# Designing a minibinder for a Roseibium DUF2218 protein

The starting design is a 94-residue helical minibinder that lays its second and fourth helices against a largely helical patch of the target, a DUF2218 domain-containing protein from Roseibium. Every structure and binding effect described here is computed, not measured.

Target sequence: MRHSIKTVVQTESARKYLQQLCKHFAHKVPANWTEEAGSVTFPYGDCTMQATESELVIQCETGEPGNIALLKDVIESHLQKFAWRETPQLIWQEHQAAAS

Starting binder: SEANYREADRQFERALRFVERRSRRVGRNLRRAFRFIMRIARAAGIEIDDETMRQIRAVFHRFAEALEEGEDVEEAVDRFLDELFDALEEAAAR

In silico complex, binder last:
Amino acid sequence: MRHSIKTVVQTESARKYLQQLCKHFAHKVPANWTEEAGSVTFPYGDCTMQATESELVIQCETGEPGNIALLKDVIESHLQKFAWRETPQLIWQEHQAAAS
Amino acid sequence: SEANYREADRQFERALRFVERRSRRVGRNLRRAFRFIMRIARAAGIEIDDETMRQIRAVFHRFAEALEEGEDVEEAVDRFLDELFDALEEAAAR
């Protein structure tokens, strides 16, 4: 069973935050990014990010339901640090899909 | 230890006064960010041992020096938060 979460953050700094997040995580885990897209592979799940001029979309997936809280925590803590000027509120959508 | 968490809070309040003299808005946002970071660290069970507290003191020292030297306050805050978060992440890895 694959579990996924998604958050959409309205911000004029989306590209900046994407780069800050990916660059930071690349010190610790595999990460790749461009100006508008990124991916980060944690031991407990995989995250992708897309940035436009006004929107940052972050999606994460895991096969273990207990890892959803970890994924939320790691993304929220790091984003709130980088976004200290605006302190965005993250609202997550959750979804499940069969992984056979 | 809880004593080291309280020392970090005390050092932060000292630094915050310097920031607020430069900008009340930046100070308000910095307080919110710091409180969030420390709340998460506590919830994650991160132990601030003496080694970690030495690192945190160094972070505060560099922050104060940057402000005294006239560095842009928002750039100094960016670096302060990055260094503080790094120190806490290193503690979590132990």
């Amino acid at each position: 069973m694959r579990h996924s979460i998604k958050t959409v953050v309205q911000t004029e700094s989306a590209r900046k935050y994407l780069q800050q997040l990916c660059k930071h995580f690349a010190h610790k885990v595999p990460a790749n990014w461009t100006e508008e897209a990124g991916s980060v592979t944690f031991p407990y799940g995989d995250c992708t990010m897309q940035a436009t001029e006004s929107e940052l979309v972050i999606q994460c997936e895991t096969g273990e339901p207990g890892n959803i809280a970890l994924l939320k925590d790691v993304i929220e803590s790091h984003l709130q640090k980088f976004a200290w000027r605006e302190t965005p509120q993250l609202i997550w959508q959750e979804h499940q899909a069969a992984a056979s | 230890s809880e004593a080291n968490y309280r020392e970090a809070d005390r050092q932060f309040e000292r630094a915050l006064r310097f920031v607020e003299r430069r900008s009340r808005r930046v100070g308000r946002n910095l307080r919110r960010a710091f409180r969030f970071i420390m709340r998460i660290a506590r919830a994650a069970g991160i132990e601030i041992d003496d080694e970690t507290m030495r690192q945190i003191r160094a972070v505060f020292h560099r922050f104060a020096e940057a402000l005294e030297e006239g560095e842009d306050v928002e750039e100094a805050v960016d670096r302060f938060l990055d260094e503080l978060f790094d120190a806490l992440e290193e503690a979590a890895a132990r």

From binder helix 2, V26 and N29 rest on target W84, while R32, F36, I37 and I40 meet target T87, Q80, K81 and S77, respectively. Helix 4 adds V77 and L81 against target W84, and F85 against target H78 and K81. Its acidic residues E74, D78, D82 and E89 pair with target lysines and an arginine.

Each step makes substitutions in the parent sequence, the best binder so far, and is judged against it.

## 1. What do E74V and F85T do together?

The pair is predicted to weaken binding. In the parent, binder E74 forms a salt bridge with target R85, and binder F85 packs against target H78 and K81. Valine has no charge and threonine offers much less nonpolar surface, so either could be responsible. The variant cannot be placed confidently on the target.

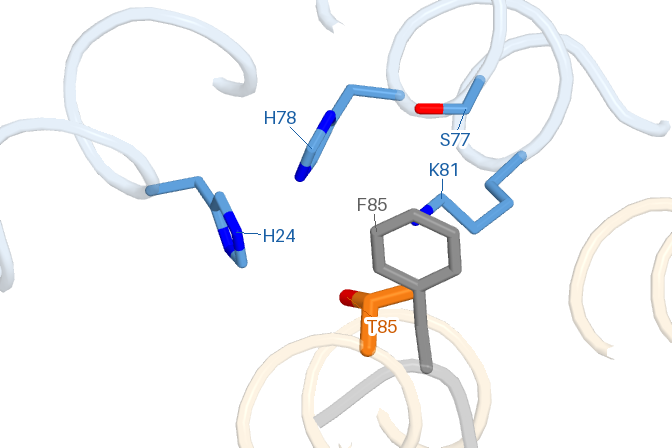
Binder F85T beside target H24, S77, H78 and K81, with the old side chain gray, the new one orange and target residues blue. In every panel, a dashed line is a polar contact in that particular model; the description keeps to bonds found in a majority of the models.

## 2. How does D78R fare?

It gives a predicted loss. Binder D78 hydrogen-bonds to target W84 and pairs with target R85. Arginine would put a positive charge beside another, which probably explains why no reliable binding arrangement emerges.

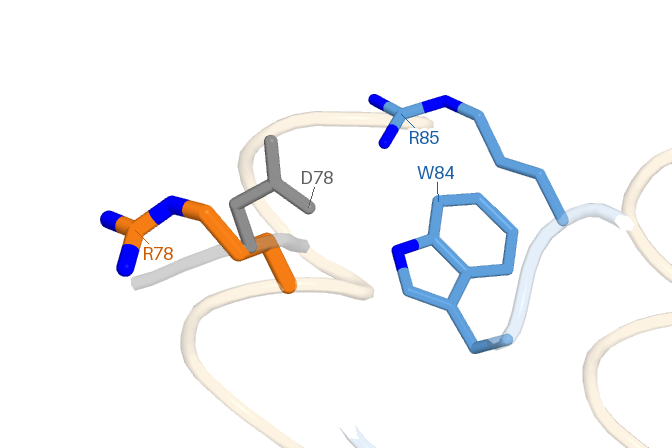
Binder D78R near target W84 and R85.

## 3. What happens when D78R comes with E89D?

Predicted binding falls, and the variant's position is uncertain. Binder E89 hydrogen-bonds to target H24 and H78 and forms a salt bridge with target K28. Aspartate keeps the charge with less reach, but D78R is already unfavorable alone, so the effect of E89D remains unclear.

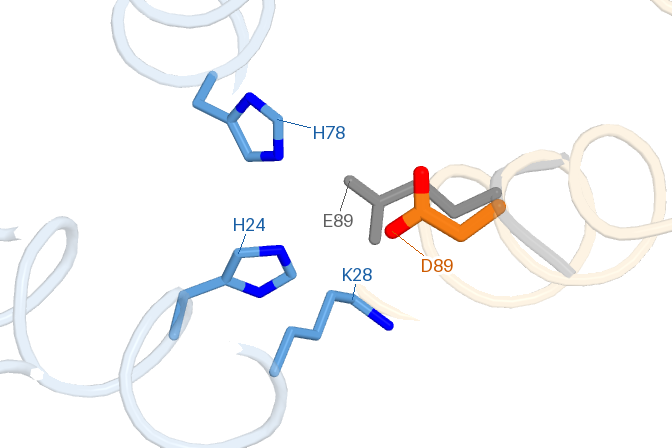
Binder E89D, overlaid on the parent's pose, with target H24, K28 and H78.

## 4. What comes of N29L and E74I?

These substitutions are predicted to weaken binding. Binder N29 hydrogen-bonds to the backbone of target R85, while binder E74 pairs with that arginine's side chain. Leucine and isoleucine might still pack against target W84, but their side chains can make neither polar interaction. The model finds no dependable fit.

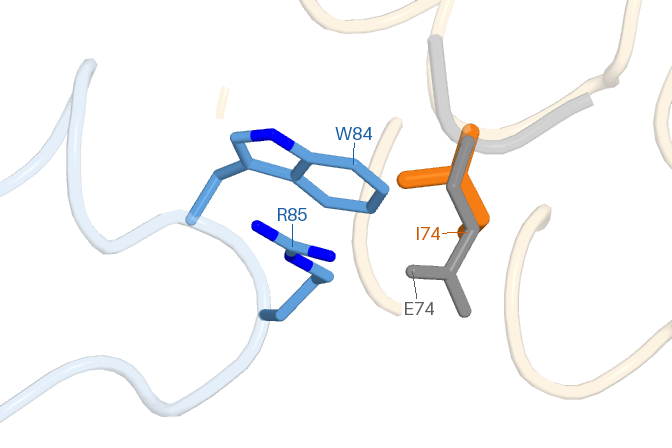
Binder E74I next to target W84 and R85.

## 5. How does the binder respond to R32E and E89I?

The result is a predicted loss. Binder R32 lies against target T87, and glutamate both shortens it and reverses its charge. Isoleucine at binder position 89 cannot hydrogen-bond to target H24 and H78 or pair with K28. With the complex poorly defined, the two effects cannot be separated.

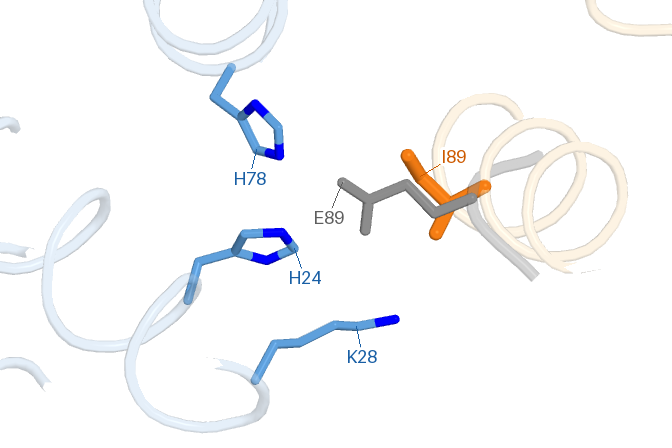
Binder E89I alongside target H24, K28 and H78.

## 6. What is the effect of I40L with E74R?

Binding is predicted to weaken, with no trustworthy placement for the variant. Leucine is a modest change of shape where binder I40 touches target S77. E74R replaces the acid facing target R85 with a like charge, making it the likelier culprit, though it is not tested alone.

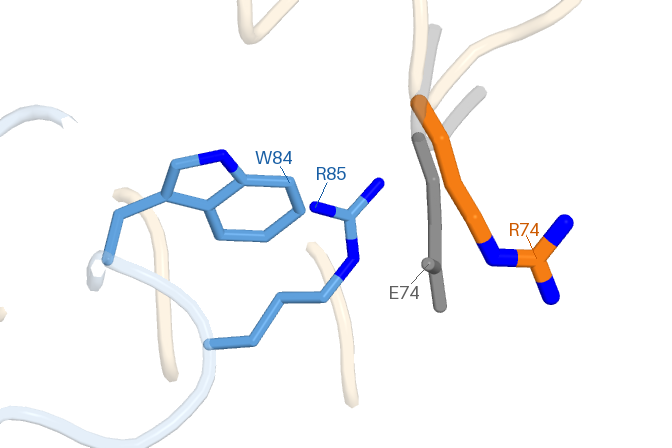
Binder E74R with target W84 and R85.

## 7. Where do D78Y and D82Q lead?

They lead to a predicted loss. Binder D78 and D82 form salt bridges with target R85 and K81, respectively. Tyrosine and glutamine can hydrogen-bond but are neutral, so neither can balance those positive charges. How this variant would sit is unresolved.

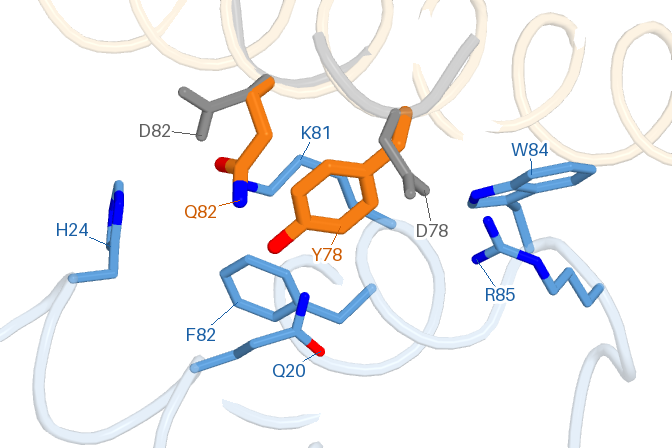
Binder D78Y and D82Q, overlaid on the parent's pose, among target Q20, H24, K81, F82, W84 and R85.

## 8. What does N29K do?

It is predicted to strengthen binding. Like the asparagine, binder K29 packs on target W84 and hydrogen-bonds to the backbone of target R85, but it also packs against R85. Lysine's long, flexible chain seems to add contact surface while keeping a hydrogen-bond donor at its tip. N29K is carried into the parent sequence.

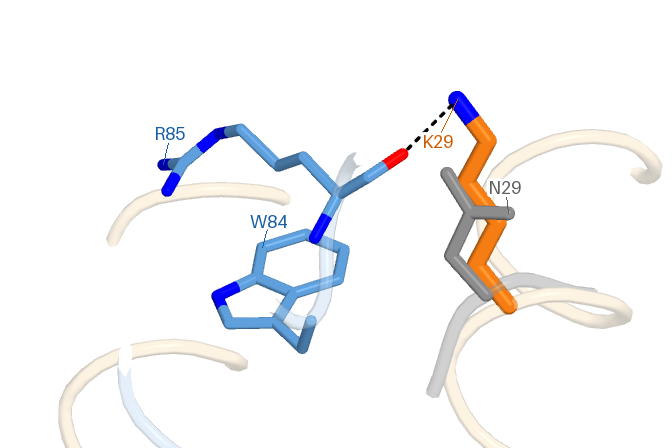
Binder N29K beside target W84 and R85.

## 9. How do K29Y and R32K fare together?

They bring a large predicted loss, leaving no convincing model of the complex. A rigid tyrosine at binder position 29 may be unable to reach the backbone of target R85 as lysine does. Binder R32 hydrogen-bonds to target T87 in this parent, and lysine keeps its charge but has fewer donors. Either change could matter.

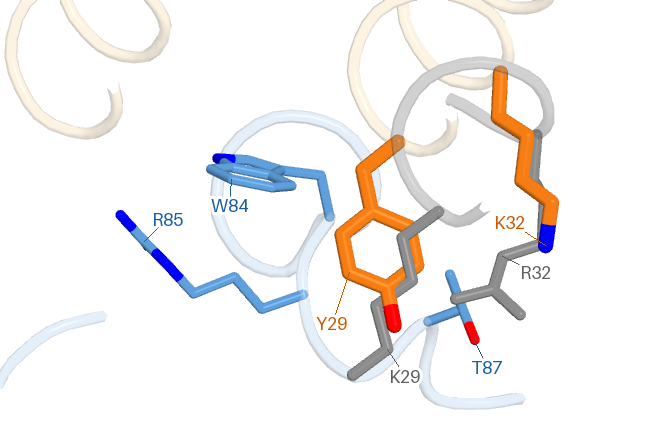
Binder K29Y and R32K near target W84, R85 and T87.

## 10. What does E89D do alone?

On its own, E89D is predicted to weaken binding. The variant's placement is unreliable, but the chemistry suggests a reason: aspartate is one carbon shorter than glutamate and may fall short of target H24, H78 and K28. Charge alone appears insufficient here.

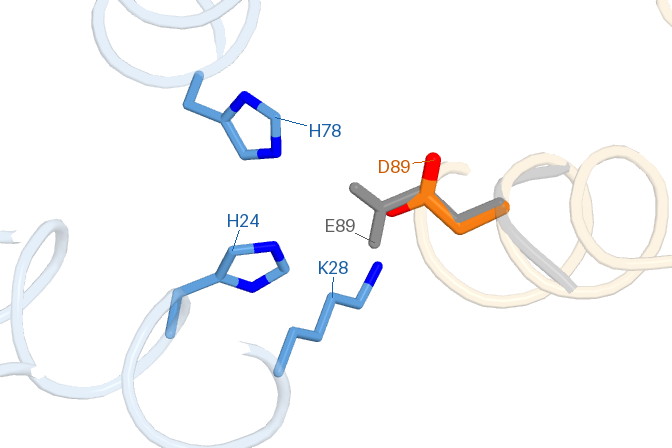
Binder E89D, superposed on the parent's pose, with target H24, K28 and H78.

## 11. What follows from F36Q and L81G?

Predicted binding drops sharply, and the binder finds no well-defined position. In the parent, binder F36 covers target S77 and Q80, and binder L81 packs on target W84. Glutamine gives up the aromatic face, while glycine removes a side chain and can destabilize a helix. Packing probably suffers on both binder helices.

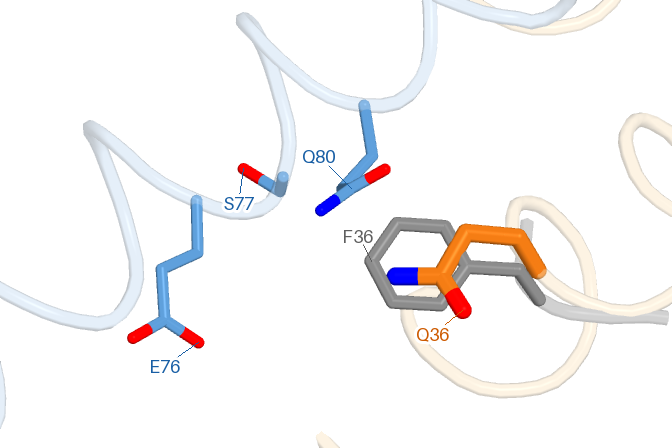
Binder F36Q, overlaid on the parent's pose, beside target E76, S77 and Q80.

## 12. How does E74W turn out?

This substitution is a predicted loss. Binder E74 packs on target W84 and pairs with target R85. Tryptophan could in principle stack against either, but it cannot form the salt bridge, and the model gives no firm arrangement showing what it does instead.

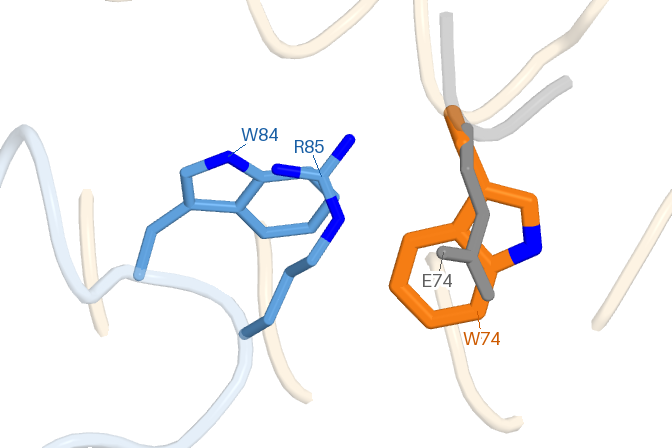
Binder E74W near target W84 and R85.

## 13. What difference does I40M make?

Predicted binding is essentially unchanged. Binder I40 packs against target S77, whereas methionine only grazes it, suggesting that this small contact contributes little. The parent sequence keeps isoleucine.

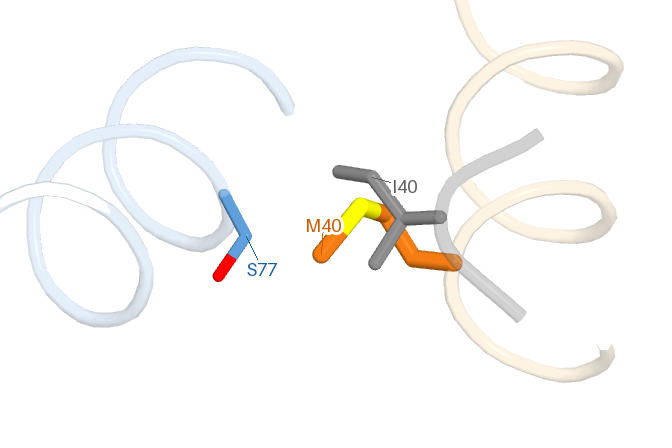
Binder I40M next to target S77.

## 14. What happens with D78E and E89D?

The combination is predicted to weaken binding greatly, and no reliable complex emerges. Both charges survive, but one binder side chain lengthens and the other shortens. E89D alone costs less in the same parent, so D78E probably adds to the loss, perhaps by misaligning the acid that meets target W84 and R85.

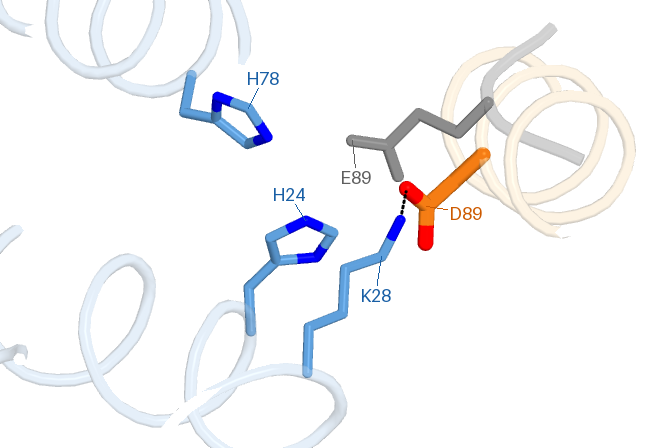
Binder E89D with target H24, K28 and H78.

## 15. What do I40Y and A43S do together?

They produce a large predicted gain. Where isoleucine touches only target S77, binder Y40 spreads across target D73, V74, S77 and H78. Binder A43 has no consistent target contact, but S43 packs against target D73 and hydrogen-bonds to it. A broad ring and a small hydroxyl group appear to suit this partly polar stretch of helix, although their shares of the gain are unknown.

Other contacts shift too. Binder K29 now touches target T87, binder R32 hydrogen-bonds to the backbone of target P88, and binder F36 trades target S77 for E76. Both substitutions join the parent sequence.

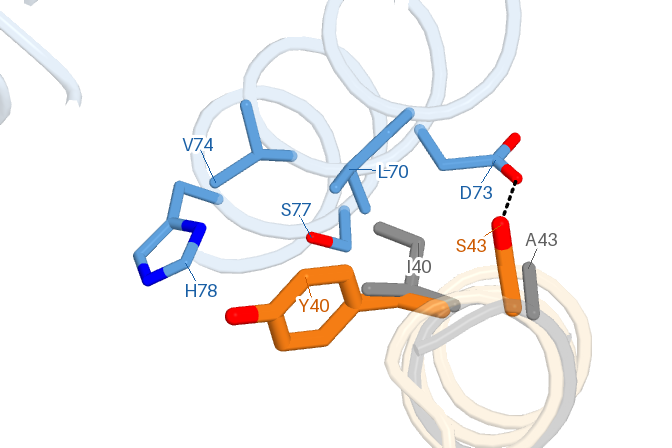
Binder I40Y and A43S, with the old binder overlaid on the new pose, near target L70, D73, V74, S77 and H78.

## 16. What comes of E75R and F85I?

Binding is predicted to strengthen substantially. Binder position 75 hardly reaches target R85 with either side chain. Binder I85 keeps the phenylalanine's packing on target H78 and K81 but leaves S77, while binder R32 gains a hydrogen bond to target Q80. A smaller nonpolar residue might fit better now that binder Y40 also meets target H78, but the contacts do not clearly explain the gain or show which substitution drives it. Both are carried forward.

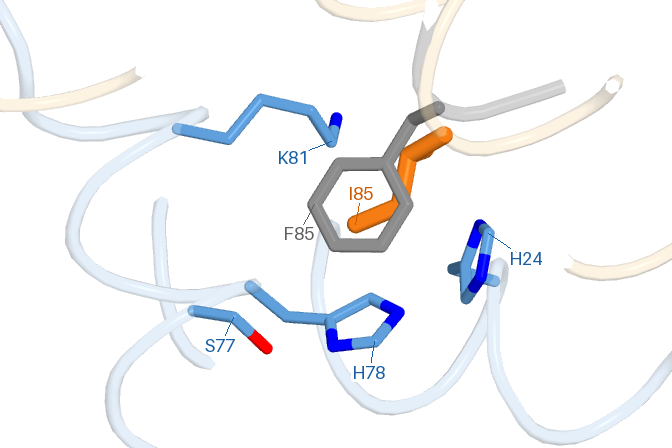
Binder F85I among target H24, S77, H78 and K81.

## 17. How do R32L and I85G fare?

Together they cause a large predicted loss. Binder R32 hydrogen-bonds to target Q80 and the backbone of target P88, which a leucine side chain cannot do. Glycine removes the side chain that binder I85 sets against target H78 and K81. Both plausibly contribute, though the variant cannot be positioned with confidence.

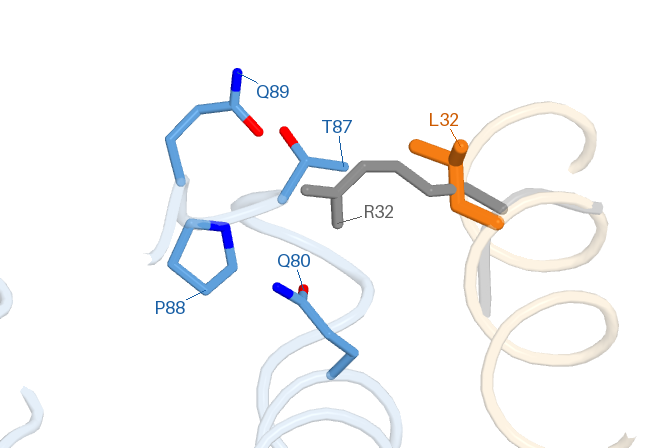
Binder R32L, overlaid on the parent's pose, near target Q80, T87, P88 and Q89.

## 18. What does E74W do in this parent?

It is predicted to weaken binding markedly. This time the contacts are defined: binder W74 packs against target W84 and R85, but the glutamate's salt bridge to R85 is gone. Aromatic packing apparently cannot replace that charge pair, consistent with the predicted losses for every variant that changes binder E74.

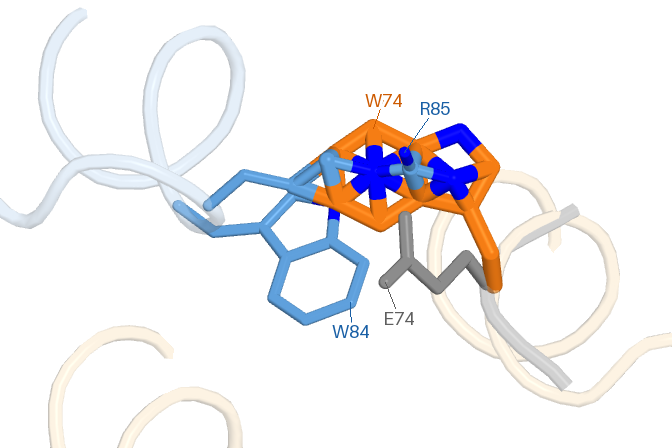
Binder E74W against target W84 and R85.

## What this target wants from a binder

The best design comes from step 16 and carries N29K, I40Y, A43S, E75R and F85I. It shows a large predicted gain over the start, with a confidently modelled interface.

Final binder: SEANYREADRQFERALRFVERRSRRVGRKLRRAFRFIMRYARSAGIEIDDETMRQIRAVFHRFAEALEEGEDVERAVDRFLDELIDALEEAAAR

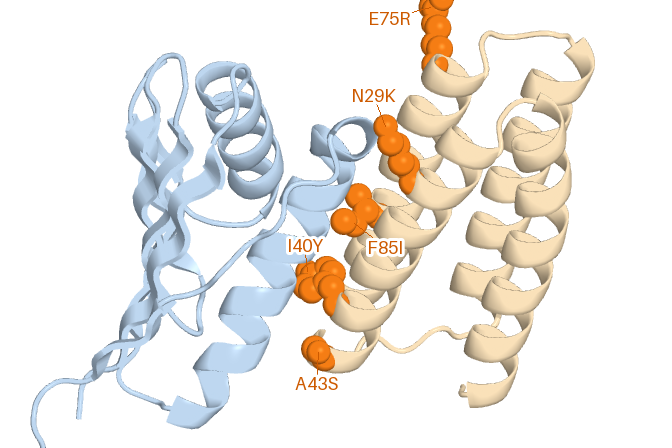
The final complex, with the target pale blue, the binder pale orange and side chains that differ from the start as orange spheres.

The predictions favor surrounding target W84 with the nonpolar binder residues V26, V77 and L81, together with a long, flexible lysine at position 29 that also hydrogen-bonds to the target backbone. Binder R32 extends the polar contacts to target Q80 and P88.

Along binder helix 4, they favor acids of particular lengths: E74 and D78 for target R85, D82 for target K81, and E89 for target H24 and H78. Target H78 and K81 also take nonpolar packing from binder I85, with I37 joining at K81.

On binder helix 2, the favored arrangement sets aromatic F36 and Y40 along the target helix from L70 to Q80, with S43 hydrogen-bonding to target D73 and R39 forming a salt bridge to it. The support for Y40 and S43 is joint, as it is for R75 and I85.

The clearest things to avoid, according to the predictions, are tryptophan in place of binder E74, a positive charge at position 78 and a shorter acid at position 89. Paired substitutions also caution against removing the other interface acids, replacing R32, or putting glycine at packing positions 81 and 85.